# Fitting a nanobody to a RelE/ParE family toxin

The site on this target, a type II toxin-antitoxin system RelE/ParE family toxin from Paratractidigestivibacter sp., poses a mixed chemical problem. Positively charged arginines project from its strands, beside loops with hydrophobic side chains and a helical face of small and polar residues. A binder must accommodate all three surfaces while paying for every polar group it takes out of water.

All structures and effects here are computed, and none has been confirmed by experiment.

Target sequence: MACKVFESLEARRDLWGTLEYLESVDETGKVVRDLAAGYKAFKQNVEKFPEMYPYSTEPRLCACGCRRARAGKYIVLYKYESGEVKVAHLFHQAQDYAKLV

Starting nanobody: EVQLVESGGGLVQAGDSLRLSCTASGRTSSVYLMAWFRQAPGKEREFVSVIDLEDGATDYADSVRGRFSISADSAKNTVYLQMNSLKPEDTAVYYCAVPRDYDDDDDDDDDDSFHWGQGTQVTVSS

Predicted starting complex, target first:
């Protein structure tokens, strides 16, 4: 049984902003496609297996129950609580994203 | 396409250990995460363990935590599942899986976002 996936306002802003930026700078379109495909795959996977992705290795995020997946070179942070997946943020893997959340 | 080959299954007694391995080959440039699932007869396939090949983060299903250990040789796209203190309820076909990295023109329209191996049987007798 697939569980519901909810995207926070922050997650939607992160994704939109990232796609907009990448379209403006990525002449090949590959990075945009990798992100879009990776995010779609993440949602499909987590609907079926919400606990398959590991907890964040950052101690504060791990203590809050944040898990993380990868979409292209981006990290998707989410929680699985009360039978629902809640997508919280998306960051480039090179960012110090633990300080930004 | 990614090909996954599991090995190391067998018949053992309760309390014994086994080590499974899974090697990914083919189009592996985007493989960043490898997972083990298992399926007992008449049951749904369930998550067992996962490792992120880029930073080494791991996780386990509660039913195996403390008994199973996942590790990887990321240069060879190979993961290992060390299964200790095996119980009869661990009897299942164990599958290696990697997430599909795109929805390209691959028309394998299956309902899954994973590539799956063929599985290796683990049987634990009491």
């Amino acid at each position: 049984m697939a569980c519901k996936v909810f995207e926070s306002l922050e997650a939607r802003r992160d994704l939109w902003g990232t796609l907009e930026y990448l379209e403006s700078v990525d002449e090949t379109g590959k990075v945009v496609r990798d992100l879009a495909a990776g995010y779609k795959a993440f949602k499909q996977n987590v609907e079926k297996f919400p606990e398959m992705y590991p907890y964040s290795t950052e101690p504060r995020l791990c203590a809050c129950g944040c898990r993380r997946a990868r979409a292209g070179k981006y990290i998707v942070l989410y929680k699985y609580e009360s039978g629902e997946v809640k997508v919280a943020h998306l960051f480039h893997q090179a960012q110090d994203y633990a300080k930004l959340v | 396409e990614v090909q996954l080959v599991e090995s190391g299954g067998g018949l053992v007694q309760a309390g014994d250990s086994l080590r499974l391995s899974c090697t990914a080959s083919g189009r592996t440039s985007s493989v960043y995460l490898m997972a083990w699932f298992r399926q007992a007869p008449g049951k749904e396939r369930e998550f067992v363990s996962v490792i992120d090949l880029e930073d080494g983060a791991t996780d386990y299903a509660d039913s195996v935590r403390g008994r199973f250990s996942i590790s990887a040789d990321s240069a060879k796209n190979t993961v290992y599942l060390q299964m200790n203190s095996l119980k009869p309820e661990d009897t299942a076909v164990y599958y290696c899986a990697v997430p599909r990295d795109y929805d390209d023109d691959d028309d394998d329209d299956d309902d899954d976002s994973f590539h799956w191996g063929q599985g290796t049987q683990v049987t634990v007798s009491s």

Numbering runs sequentially along each chain, without an antibody scheme. Each step mutates the current lead, initially the starting nanobody, and is compared with it.

## Step 1

Does p.Tyr32Gln weaken the interaction between binder and target?

Prediction: Yes, it weakens it. In CDR1, Tyr32 rests against the target's Arg70. With glutamine, the complex has no reliable modelled arrangement, which suggests that a flexible amide cannot replace the tyrosine side chain. The lead stays.

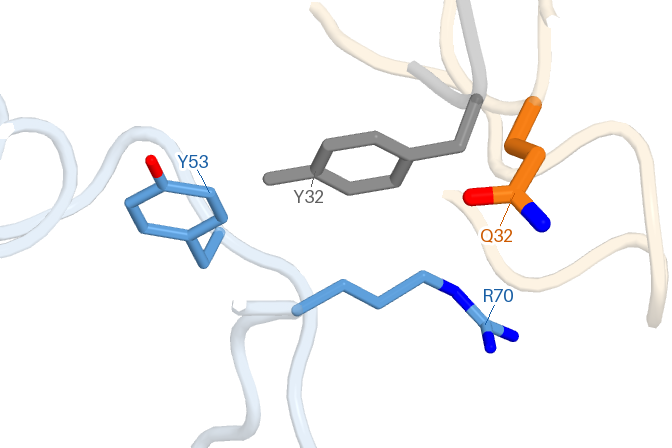
Close-up of p.Tyr32Gln with target Tyr53 and Arg70, showing the old side chain in gray, the new one in orange and target residues in blue. Throughout, dashed lines are the polar contacts of just the one model drawn; the text follows the consensus of the predictions, so the two can differ.

## Step 2

What verdict would you give p.Tyr32Phe for binding the target?

Prediction: Unfavourable; binding goes down. Phenylalanine retains a ring that could meet the target's Arg70, yet the binder's placement becomes uncertain. The missing hydroxyl may matter, although no specific contact explains why. Tyr32 stays.

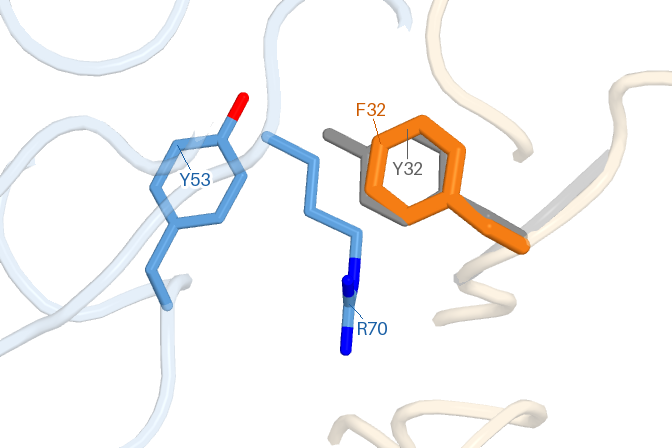
Close-up of p.Tyr32Phe with target Tyr53 and Arg70.

## Step 3

Is the p.Ser113Val variant's binding stronger or weaker?

Prediction: Weaker. Ser113 in CDR3 hydrogen-bonds to Gln44 on the target's helix. Valine's branched, nonpolar side chain cannot form that bond, and no trustworthy pose emerges. The mutation is dropped.

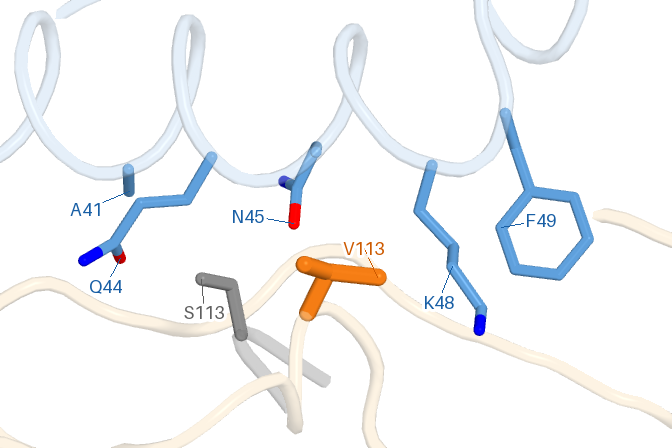
Close-up of p.Ser113Val with target Ala41, Gln44, Asn45, Lys48 and Phe49.

## Step 4

Does p.Ser113Leu weaken the interaction?

Prediction: Yes, it does. Leucine also leaves the binding arrangement in doubt. Both replacements add bulk and remove the hydroxyl, so either crowding or the loss of a partner for the target's Gln44 could be responsible. Ser113 stays.

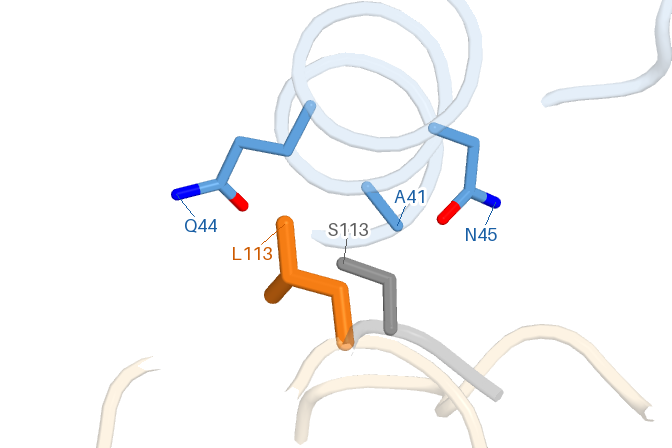
Close-up of p.Ser113Leu with target Ala41, Gln44 and Asn45.

## Step 5

What is your verdict on p.Tyr32Glu?

Prediction: Unfavourable; binding falls. Glutamate could in principle pair with the target's Arg70, but no dependable pose is found. Opposite charge apparently cannot substitute for tyrosine's packing, and the lead stays.

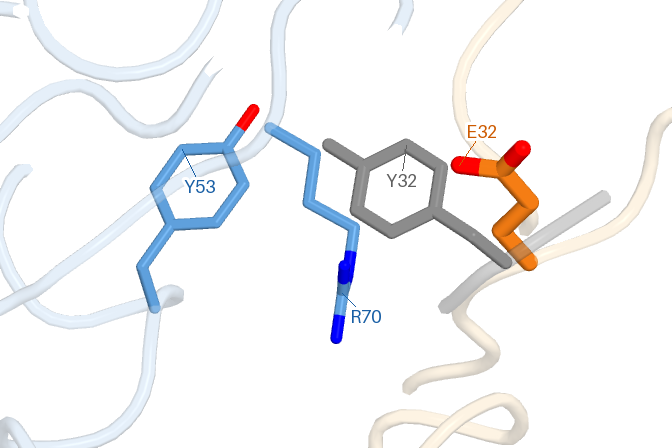
Close-up of p.Tyr32Glu with target Tyr53 and Arg70.

## Step 6

Pick the word for p.Tyr32Lys binding: stronger or weaker?

Prediction: Weaker. Again the complex is unresolved. Lysine might repel the target's Arg70, but neutral and acidic replacements also fare worse. A likelier common explanation is that this position needs ring and hydroxyl together. Tyr32 stays.

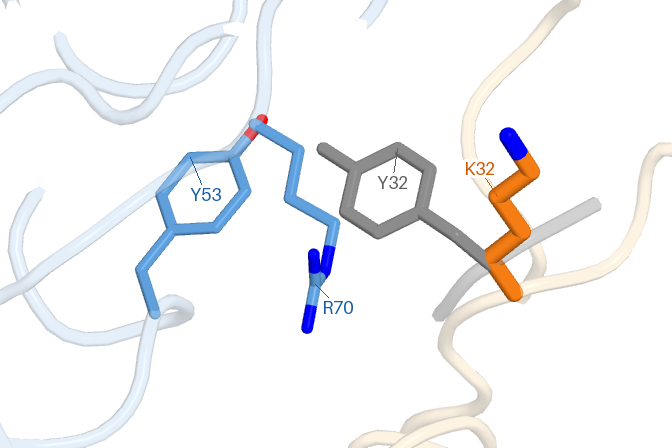
Close-up of p.Tyr32Lys with target Tyr53 and Arg70.

## Step 7

Does p.Arg100Lys weaken the interaction?

Prediction: No, it is essentially unaffected. Arg100 in CDR3 only grazes the target's Ala41, and lysine keeps the charge without making any lasting contact. There seems little to lose here. The lead is unchanged.

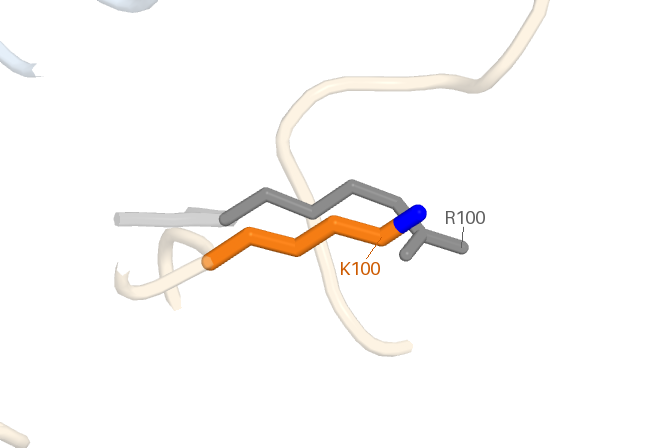
Close-up of p.Arg100Lys, with no target residue near enough to draw.

## Step 8

What verdict would you give p.Asp103Arg?

Prediction: Neutral; binding is flat. Asp103 in CDR3 brushes the target's Ala37, while arginine finds no consistent partner. Tolerance of a charge reversal suggests a position facing mostly solvent. The mutation is not kept.

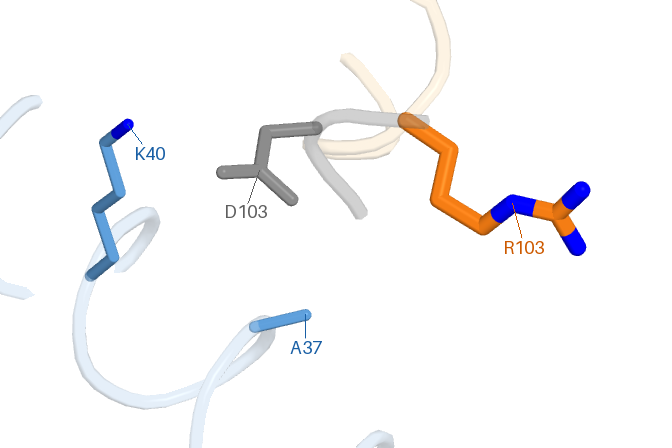
Close-up of p.Asp103Arg with target Ala37 and Lys40.

## Step 9

Does the p.Tyr102Thr variant bind more strongly or more weakly?

Prediction: Neither; about equal. Tyr102 in CDR3 lies against the target's Ala37. Threonine keeps that contact and adds a hydrogen bond to target Asp34, while binder Asp59 loses its packing on target Pro54. These changes may offset each other. Tyr102 stays.

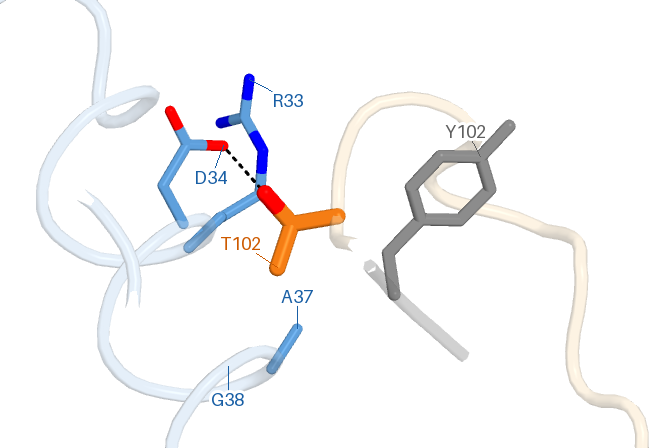
Close-up of p.Tyr102Thr with target Arg33, Asp34, Ala37 and Gly38.

## Step 10

Does p.Asp55Thr weaken the interaction?

Prediction: No, the interaction tightens greatly. Asp55 in CDR2 forms salt bridges with the target's Arg68 and Arg70, whereas threonine packs against Arg68. Binder Glu54 gains a salt bridge to that arginine, and binder Asp52 loses its bridge to Arg70. In the framework, Phe47 gains contact with target Glu51.

Asp52, Glu54 and Asp55 crowd negative charge into one short binder loop. Removing one charge plausibly eases repulsion and the cost of shedding water, while leaving acids to pair with the arginines. This variant becomes the current lead.

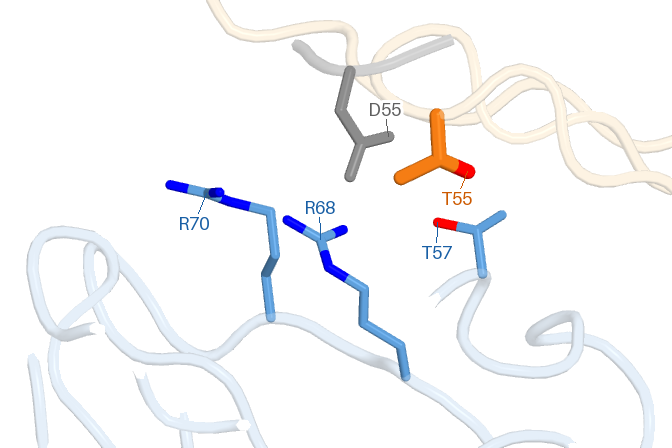
Close-up of p.Asp55Thr with target Thr57, Arg68 and Arg70.

## Step 11

What is your verdict on p.Thr58Asn?

Prediction: Neutral; binding holds level. Both polar side chains at this CDR2 position make only glancing contact with the target's Pro54, so the exchange probably alters little. Thr58 stays.

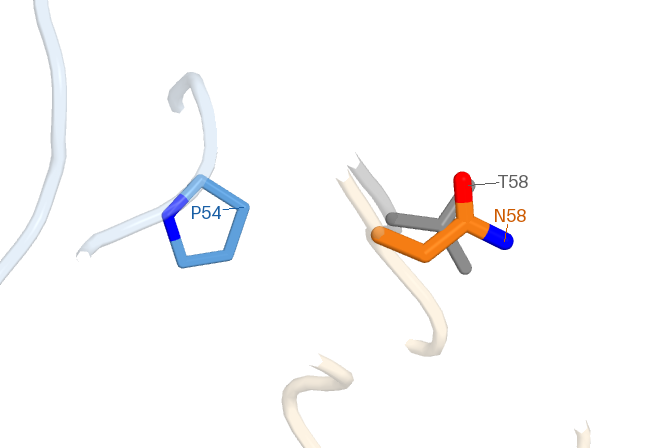
Close-up of p.Thr58Asn with target Pro54.

## Step 12

Pick the word for p.Pro99Leu binding: stronger or weaker?

Prediction: Weaker. Pro99 in CDR3 has no persistent target contact. Leucine reaches the target's Tyr53, and binder Asp101 gains a salt bridge to target Arg70, but binder Thr55 loses its packing on target Arg68. Proline's rigid backbone may hold the loop in a shape worth more than the added contacts. Pro99 stays.

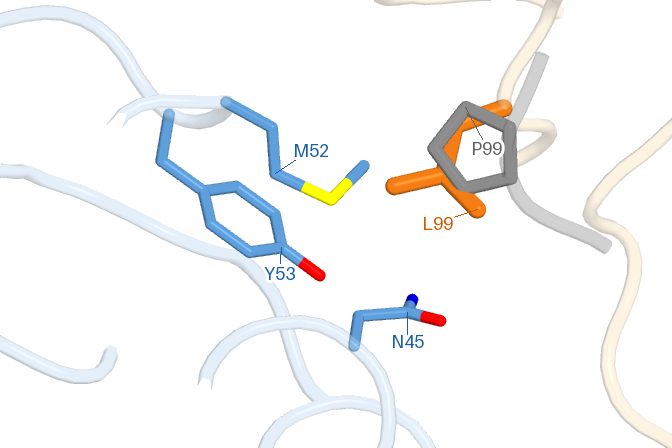
Close-up of p.Pro99Leu with target Asn45, Met52 and Tyr53.

## Step 13

Does p.Val50Thr weaken the interaction?

Prediction: No, it tightens. Val50 in CDR2 sits against the target's Met52 and Pro54. Threonine, nearly the same shape, preserves both contacts and hydrogen-bonds to the Met52 backbone. Satisfying a backbone polar group without sacrificing packing probably explains the gain. Thr50 joins Thr55 in the current lead.

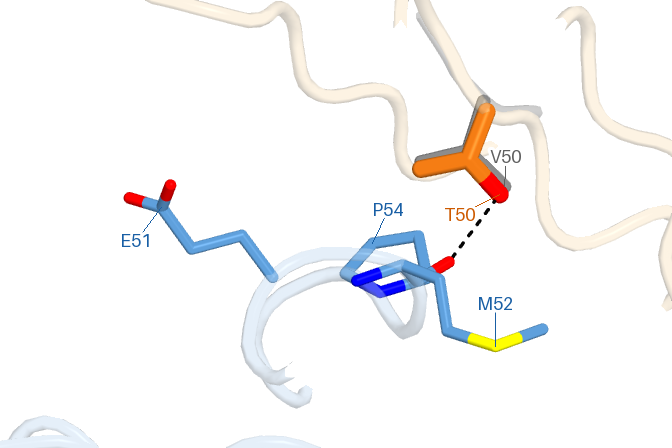
Close-up of p.Val50Thr with target Glu51, Met52 and Pro54.

## Step 14

What verdict would you give p.Phe114Leu?

Prediction: Favourable; binding goes up. At this CDR3 position, leucine meets the same target residues as phenylalanine: Asn45, Phe49 and Met52. The binder's framework gains contacts, Phe37 with target Met52 and Trp116 with target Phe49, although binder Thr55 loses one with target Thr57. The smaller side chain may let the hydrophobic surfaces settle closer. Leu114 enters the current lead.

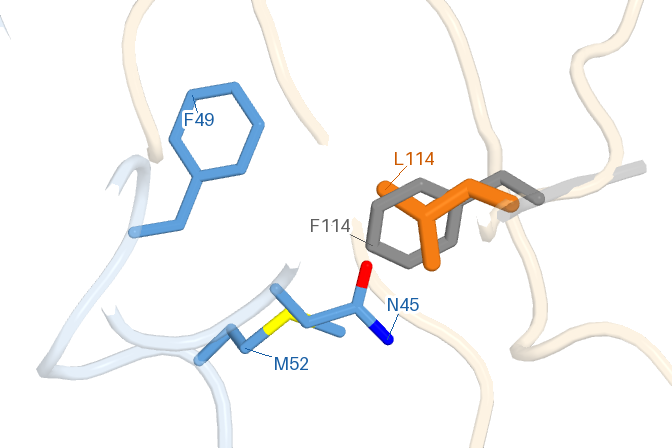
Close-up of p.Phe114Leu with target Asn45, Phe49 and Met52.

## Step 15

Is p.Asp110Thr binding stronger or weaker?

Prediction: Neither; about equal. Asp110 in CDR3 only skims the target's Gln44, and threonine makes no sustained contact. Removing an acid appears to matter little at the interface's edge. Asp110 stays.

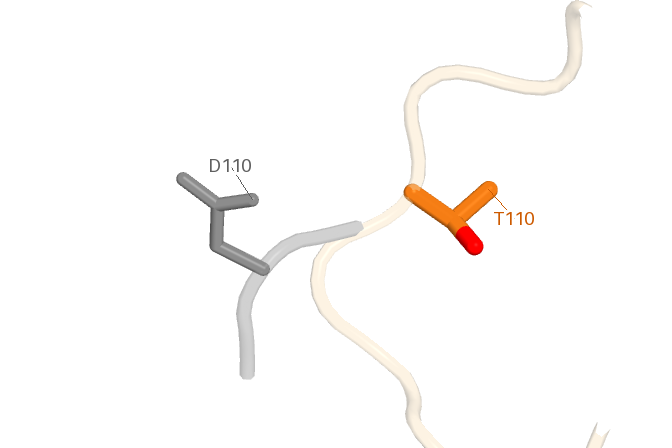
Close-up of p.Asp110Thr, with the old binder laid onto the new pose and no target residue near enough to draw.

## Step 16

Does p.Tyr102Met weaken the interaction?

Prediction: No, it is essentially unaffected. In the current lead, Tyr102 covers the target's Ala37 and Gly38; methionine covers Ala37 and Ala41. Together with the threonine result, this suggests that the helical face accepts varied side chains. Tyr102 stays.

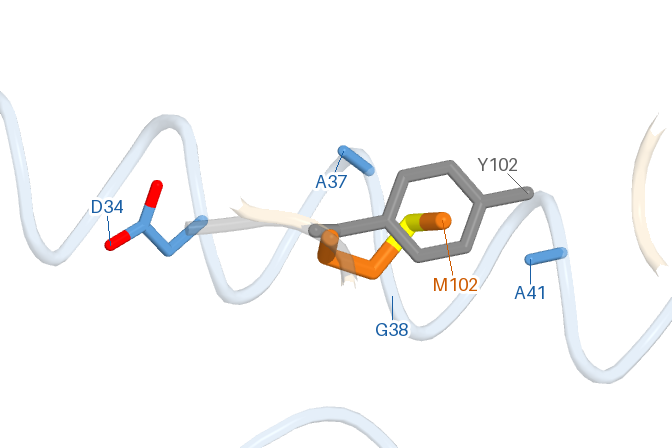
Close-up of p.Tyr102Met with target Asp34, Ala37, Gly38 and Ala41.

## Step 17

What is your verdict on p.Glu54Val?

Prediction: Neutral; binding is flat. Glu54 in CDR2 forms salt bridges with the target's Arg68 and Arg70 and packs against the latter. Valine retains only a faint touch on Arg70. The bridges may repay little more than the cost of taking their charges out of water. The lead is unchanged.

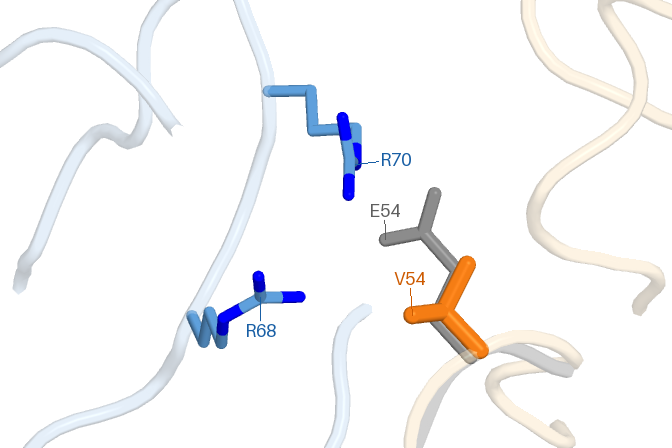
Close-up of p.Glu54Val with target Arg68 and Arg70.

## Step 18

Pick the word for p.Glu54Thr binding: stronger or weaker?

Prediction: Neither; about equal. Threonine trades glutamate's salt bridges and packing for a hydrogen bond to the target's Arg68. Since valine is tolerated too, neither the charge nor the hydrogen bond seems essential. Glu54 stays.

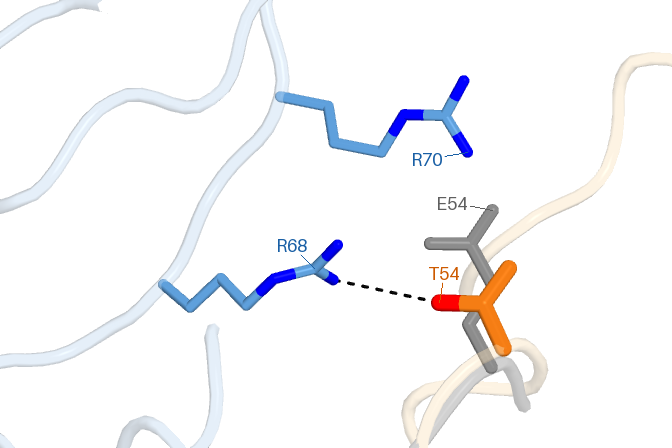
Close-up of p.Glu54Thr with target Arg68 and Arg70.

## The resulting design

The best design overall is p.Val50Thr/p.Asp55Thr/p.Phe114Leu. It has a confidently modelled interface and is predicted to bind far better than the starting nanobody.

Final sequence: EVQLVESGGGLVQAGDSLRLSCTASGRTSSVYLMAWFRQAPGKEREFVSTIDLETGATDYADSVRGRFSISADSAKNTVYLQMNSLKPEDTAVYYCAVPRDYDDDDDDDDDDSLHWGQGTQVTVSS

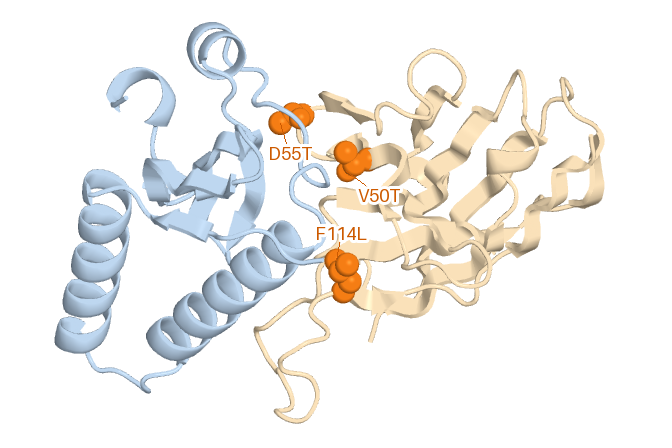
The whole final complex, with the target in pale blue, the binder in pale orange and side chains that differ from the start as orange spheres.

## What this target wants from a binder

At the target's arginines, the predictions favor moderate negative charge combined with packing. Binder Asp52 pairs with Arg68 and binder Asp59 with Arg67, though neither acid is tested by mutation. Binder position 55 does much better with neutral threonine than with aspartate, and position 32 prefers tyrosine, against Arg70, to every replacement tried.

At the target's Phe49, Met52 and Pro54, they favor a close hydrophobic fit: leucine at binder position 114, supported by framework Phe37, Phe47 and Trp116, and threonine at 50 to reach the Met52 backbone. Along the helix, they favor a small polar serine at binder position 113, which in the final model hydrogen-bonds to target Asn45.

The predictions argue against replacing binder Tyr32, putting larger hydrophobic residues at 113, exchanging Pro99 for leucine or crowding CDR2 with acids. Binder positions 54, 58, 100, 102, 103 and 110 tolerate the mutations tried, with no clear gain. An added contact does not guarantee better predicted binding, and a lost salt bridge need not harm it.